# Designing a minibinder against a Paenibacillus tetratricopeptide repeat protein

A tyrosine on the target's first helix lies at the heart of this site, where two helices of a 74-residue minibinder meet it. The target is a tetratricopeptide repeat protein from Paenibacillus, or possibly one domain of it. All structures and binding effects described here are computed, and none is measured.

Target sequence: MDGEIQIQKAYESILSNDFEGAIEWFEKAIEAEPDNASYHYKLSFTYARNIKISKALQHAETASTLEPDNETYLYHLTTLKAKALVAEADKYLQQTVEQFQTAVALLKQAAALDPLSVEAQVGLAAAYAGIDDYSSALVAVKEALRLNPQHELAAAMLKQYRKRLR

Starting binder: MTKEEMKEIYIRALDEVMEEKGLTEEEMEEVREELPIEEKVEPLYDMYDPVEDPNPEALQEALEKAISYIIDKM

The two are predicted to dock like this:
């Protein structure tokens, strides 16, 4: 049994902006071929686009376990781990100073895993601002703008944090 | 495969289906508004597997089938 029909249906769903439908078709393809690393890889991206980071990570890990020498799968997995750390850190960005320190630790790990993550740098800037460390916040926001000069939130943070530093 | 090569494949697939269906220029513009190149290519490129996915010609045929299905539903 092959998954080609299910993959074709997944393409139709994706082009129709029906990413939940695409997930169902990729899952059916995996039922037909459970050890097909490429299907897990594709499903991982589809879950990530649907903001299901935990499931996306699960399938990215499966793809990389099935084909551990595949650099494409490893790069995707590493990027997704960074996204998961950023998402976890977000839980701490709006509360106490102690929680902001936890967010700093998580976001430093995210930035180490994916040095190109603008989201990690923006989150890190917010976390440093939450503990009144505006020097470190400015370093992070400038790195975010180096990675994405068009980032509107980072530009606003730069203006705001400069005012706090004397 | 580069993202630009994926765009070229997508554009060829879109043009082939629109020509096959005999769409007027107005109908083609409506299709291009519903199936904009950049928006549709991004998820396709993200999940492209250079080792396991079909050659460019087979990928174009798969996209033609999907595009044809969507246009028939418009």

That tyrosine, Tyr11, forms a hydrophobic surface with the target's Ile14, Leu15, Phe19 and Phe26, covered by binder helices 3 and 4. The loop between those helices reaches the target's Ser38, Lys42 and Tyr73. Each round alters the binder and is compared with the baseline, the best design so far.

## Helix 3 and its neighbours

Round 1 makes K40F and K65Q, and the predicted result is far worse. In the baseline, binder Lys40 hydrogen-bonds to the target's Asn17 and Leu15 backbone, while Lys65 rests against target Gln8. The variant has no reliable pose. A phenyl ring cannot donate those hydrogen bonds, a likely cost, though K65Q may contribute.

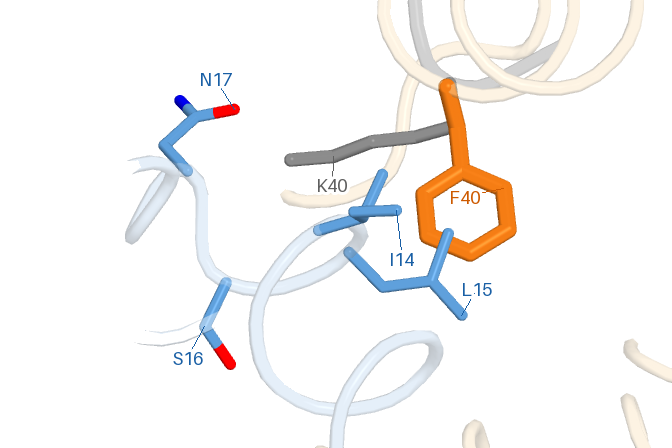
K40F near target Leu15 and Asn17, overlaid on the earlier pose, with the old side chain gray, the new one orange and target residues blue. Only one of the repeated predictions is pictured each time, with dashes for its possible hydrogen bonds; the description keeps to bonds found in a majority of the models.

After E39R, P43N and L59Q in round 2, the interface is plausibly less stable. Binder Arg39 only grazes target Asn17, to which Glu39 hydrogen-bonds. Asn43 trades proline's nonpolar packing on target Ile14 and Arg49 for hydrogen bonds, and Gln59 bonds to target Lys42. These gains apparently fail to offset the losses, which include the hydrogen bonds of binder Asp49 to target Ser38 and Tyr73.

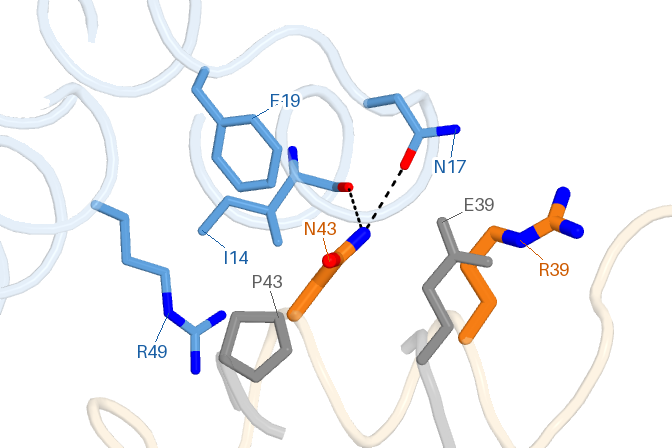
P43N and E39R beside target Ile14, Asn17, Phe19 and Arg49.

Round 3's P50R, E52D and D53N variant is predicted to engage the target far less strongly than the baseline. No dependable pose emerges. Neutralizing binder Asp53 rules out its salt bridge to target Lys42, and replacing Pro50 may loosen the loop, but these effects cannot be separated.

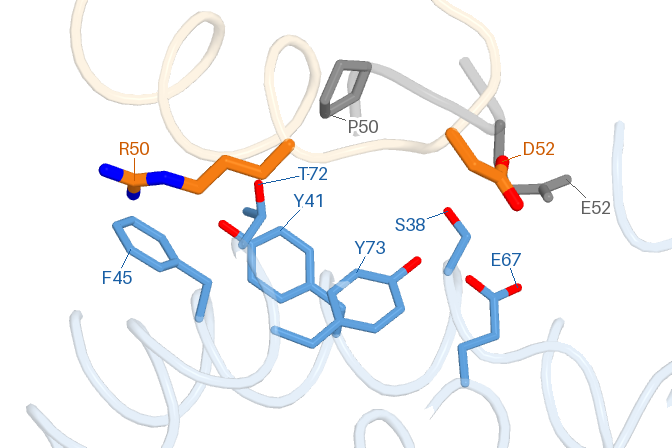
E52D and P50R near target Ser38, Glu67, Thr72 and Tyr73.

Round 4 brings E42D, P43V and A62R, and the computed call is better. Binder Arg62 keeps alanine's contacts with target Gln8 and Tyr11 and reaches far enough to form a salt bridge with Glu4. Val43 covers target Ile14, Phe19 and Arg49 as proline does, while position 42 stays marginal. Binder Leu63 also settles against Tyr11. The salt bridge is an attractive explanation, though untested alone. All three changes enter the baseline.

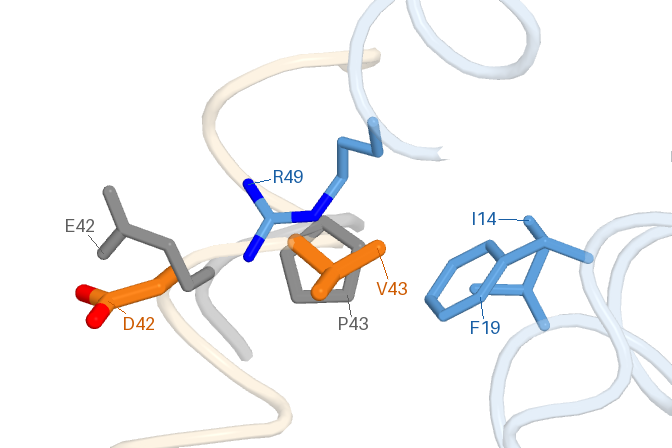
P43V and E42D beside target Ile14, Phe19 and Arg49.

## Helix 4 and the connecting loop

With E39D, D46N and R62N in round 5, the interface is plausibly much less stable. The model cannot place the binder with confidence. Asparagines lack the charges that pair binder Asp46 with target Arg49 and binder Arg62 with target Glu4, and the shorter Asp39 may fall short of target Asn17.

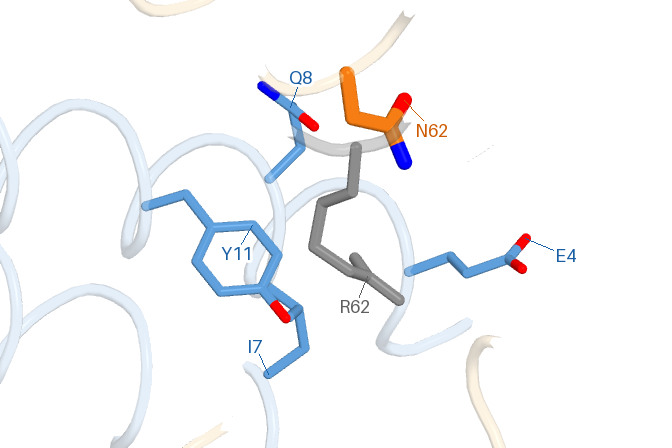
R62N with target Glu4, Ile7, Gln8 and Tyr11.

Round 6's I67R variant is expected to bind far less strongly than the baseline. Binder Ile67 only brushes target Leu15, the arginine finds no lasting contact, and the binder adopts a different pose. So small a lost contact does not explain the result; perhaps isoleucine supports the binder's own helix packing.

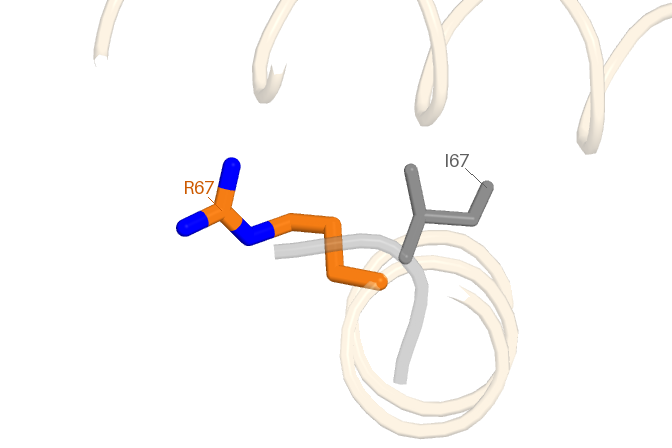
I67R with the old binder overlaid on the new pose and no target residue near enough to draw.

For D49M and R62N in round 7, the prediction is far worse. Binder Asp49 hydrogen-bonds to target Ser38 and Tyr73 and lies against Tyr41, whereas the nonpolar methionine holds no steady contact. Asn62 retains only the backbone bond to target Gln8, and the salt bridge from binder Asp46 to target Arg49 also disappears. New packing by binder Tyr48 and Val51 seems a poor substitute.

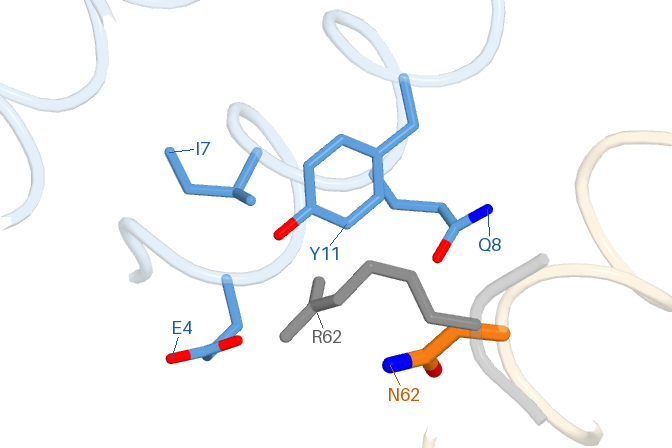
R62N near target Glu4, Gln8 and Tyr11.

Round 8 combines D49E, E52S and A66L, leaving the interface plausibly less stable. Binder Glu49 keeps aspartate's hydrogen bonds and adds a salt bridge to target Lys42, but little Ser52 gives up packing on target Tyr39 and Lys42. Leu66 touches target Leu15 in place of Tyr11. Binder Glu39 loses target Asn17, suggesting that larger side chains disturb the fit some distance away.

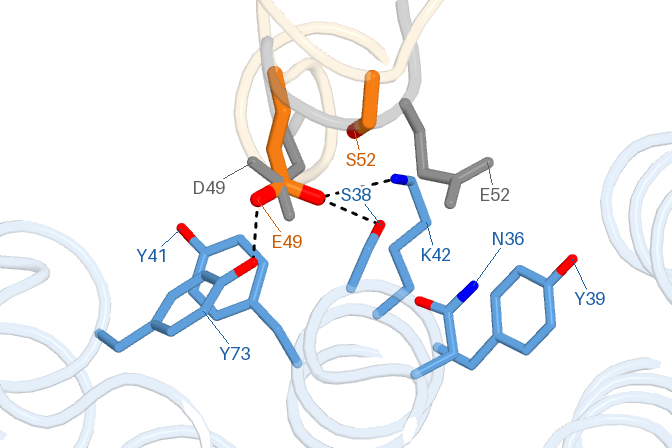
D49E and E52S among target Ser38, Tyr39, Tyr41, Lys42 and Tyr73.

The V43M, D49E and A66L variant of round 9 is modelled as binding less strongly than the baseline. Binder Met43 matches valine's contacts, Glu49 again pairs with target Lys42, and Leu66 adds target Leu15 while keeping Tyr11. Yet binder Glu39 again loses target Asn17. The shared D49E and A66L are suspects, and extra contacts evidently need not improve the prediction.

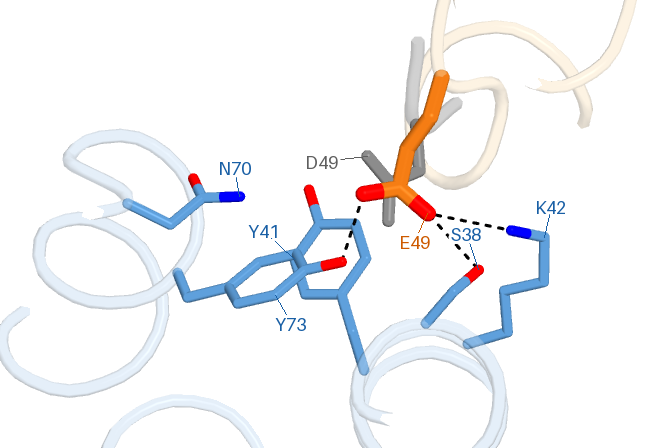
D49E beside target Ser38, Tyr41, Lys42 and Tyr73.

## The hydrophobic centre

Round 10 pairs M47E with R62D, and the computed verdict is far worse. The variant has no trustworthy pose. In the baseline, binder Met47 nestles among target Tyr11, Ile14, Phe26 and Lys42. Glutamate would bring a charge into these largely oily surroundings, while Asp62 would face the like charge of target Glu4.

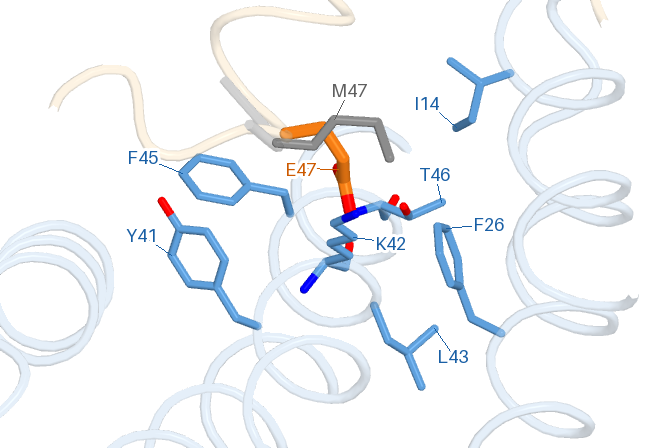
M47E overlaid on the earlier pose, near target Ile14, Phe26, Lys42 and Phe45.

After M47G and R62F in round 11, the interface is plausibly much less stable. Placement is again uncertain. Glycine would empty the space that binder Met47 fills and could weaken helix 3, and phenylalanine cannot pair with target Glu4. Both Met47 replacements come with the loss of Arg62, so neither isolates methionine's role.

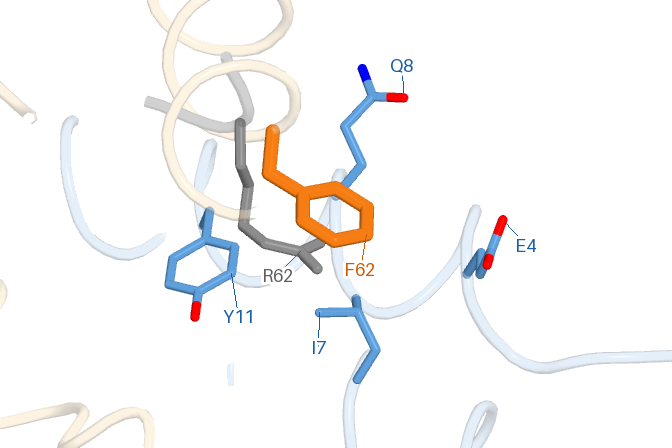
R62F beside target Glu4, Ile7, Gln8 and Tyr11.

Round 12's L44K, D46E and V51I variant is predicted to engage far less strongly than the baseline. It yields no convincing pose. Binder Leu44 covers target Tyr11 and Leu15, a surface probably ill suited to lysine's charge. The other changes are milder, though a longer acid at 46 could misalign the salt bridge to target Arg49.

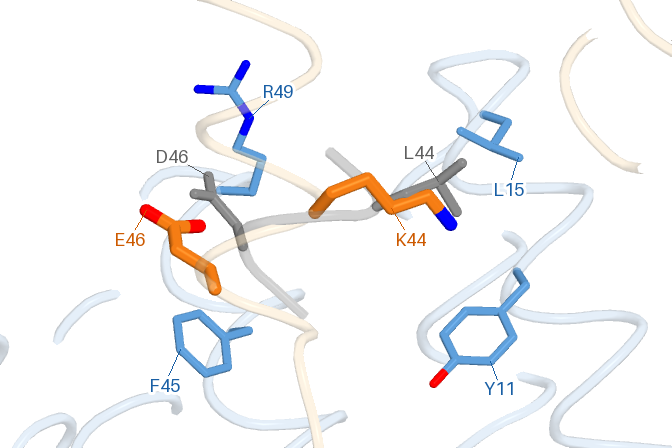
D46E and L44K with target Tyr11, Leu15, Phe45 and Arg49.

## The polar rim

Round 13 makes D42R and D49Q, with a far worse predicted outcome. Binder Gln49 touches target Tyr41 but lacks aspartate's hydrogen bonds to Ser38 and Tyr73, which hints that this spot prefers a carboxylate. Binder Arg42 makes no stable contact and might be repelled by target Arg49. Binder Val43 also slips off target Ile14 and Arg49.

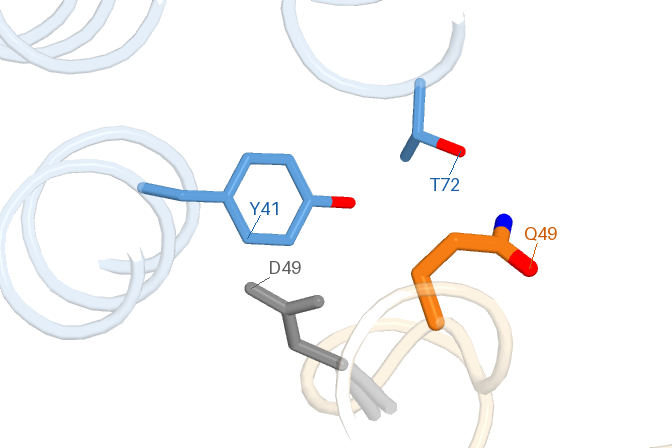
D49Q near target Tyr41 and Thr72, with the old binder overlaid on the new pose.

With E39D, K65L and A66E in round 14, the interface is plausibly far less stable. No pose is well supported. Binder Ala66 fits against target Tyr11 and Glu12, so a glutamate there could introduce both crowding and repulsion. Shortening Glu39 and replacing Lys65 also put contacts with target Asn17 and Gln8 at risk.

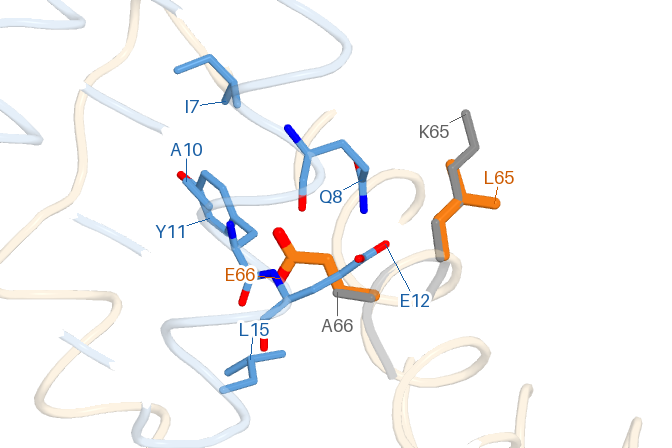
A66E and K65L overlaid on the earlier pose, near target Gln8, Tyr11 and Glu12.

The D49A, D53L and A66L variant of round 15 is expected to hold the target far less strongly than the baseline. Its position is unresolved. Two loop acids become nonpolar, leaving them unable to bond with target Ser38, Tyr73 and Lys42. That probably matters more than A66L, which still allows a pose in rounds 8 and 9.

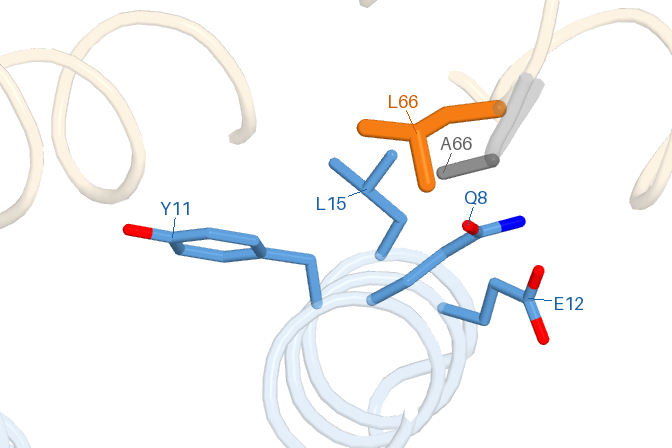
A66L beside target Gln8, Tyr11, Glu12 and Leu15.

Round 16 introduces K40H, R62K and L63N, and the modelled call is worse. Binder His40 keeps lysine's contacts with target Leu15 but misses Asn17, as Glu39 now does too. Lys62, although positive, lacks arginine's contacts with target Glu4 and Tyr11, and sits near the like-charged Lys42. Asn63 also leaves Tyr11. Charge alone seems insufficient at 62.

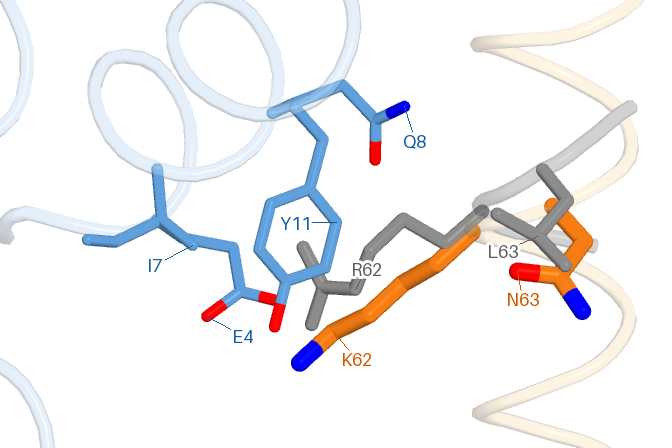
R62K and L63N near target Glu4, Gln8 and Tyr11.

After E52K and L63I in round 17, the interface is plausibly more stable. Binder Glu52 sits near the like charge of target Glu4, whereas Lys52 simply rests on target Ser38. Ile63 gives up leucine's contact with target Tyr11, and binder Pro50 gains one with target Thr72. Relief of repulsion may help, although round 8 also removes this acid, alongside other changes, without a gain. Both changes join the baseline.

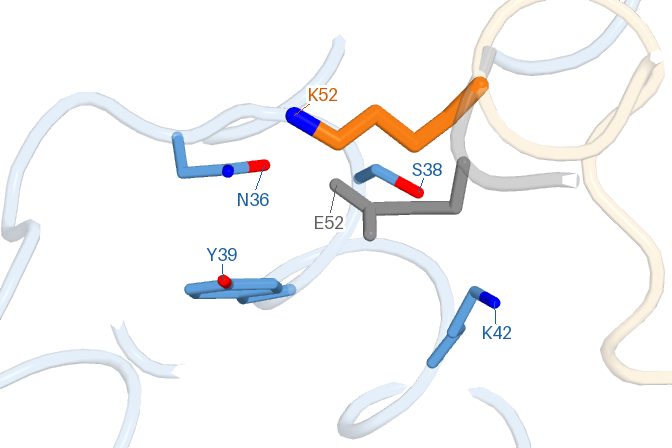
E52K with target Asn36, Ser38, Tyr39 and Lys42.

Round 18's K52H variant is predicted to engage the target more strongly than the baseline. Binder His52 keeps lysine's contact with target Ser38, and it also packs against and hydrogen-bonds to target Glu67. This lone change earns the credit, probably because the compact ring offers both a packing surface and a well-placed donor. It is carried forward.

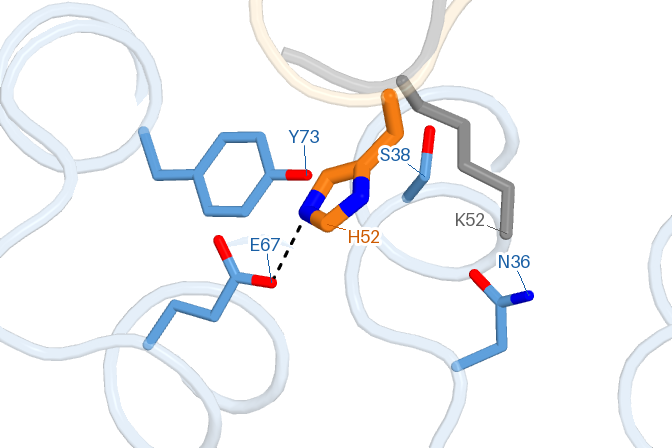
K52H beside target Asn36, Ser38, Glu67 and Tyr73.

## The complete interface

The best design is that of round 18, carrying E42D, P43V, E52H, A62R and L63I. Its predicted binding is far better than the starting binder's, and its interface is modelled with confidence.

Final binder: MTKEEMKEIYIRALDEVMEEKGLTEEEMEEVREELPIEEKVDVLYDMYDPVHDPNPEALQERIEKAISYIIDKM

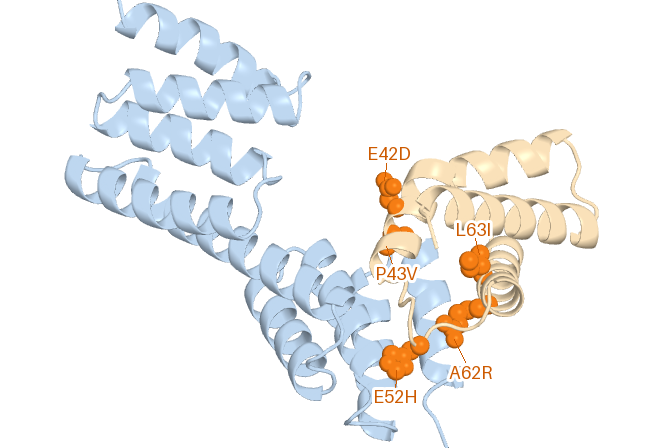
The final complex, with the target pale blue, the binder pale orange and side chains that differ from the start as orange spheres.

The predictions favor a nonpolar centre, with binder Val43, Leu44, Met47, a small Ala66 and Ile70 covering target Tyr11, Ile14, Leu15 and Phe26. Around it they favor matched polar partners: binder Glu39 and Lys40 for target Asn17, Asp46 for Arg49, Asp49 for Ser38 and Tyr73, Asp53 for Lys42, His52 for Glu67, and Arg62 for Glu4.

They disfavor charges in the centre, neutral replacements for the loop's Asp49 and Asp53, acids facing target Glu4 or Glu12, and extra bulk at binder position 66. Most of these preferences are inferred from grouped changes. Only the benefit of histidine over lysine at 52 and the large cost of arginine at 67 rest on single changes.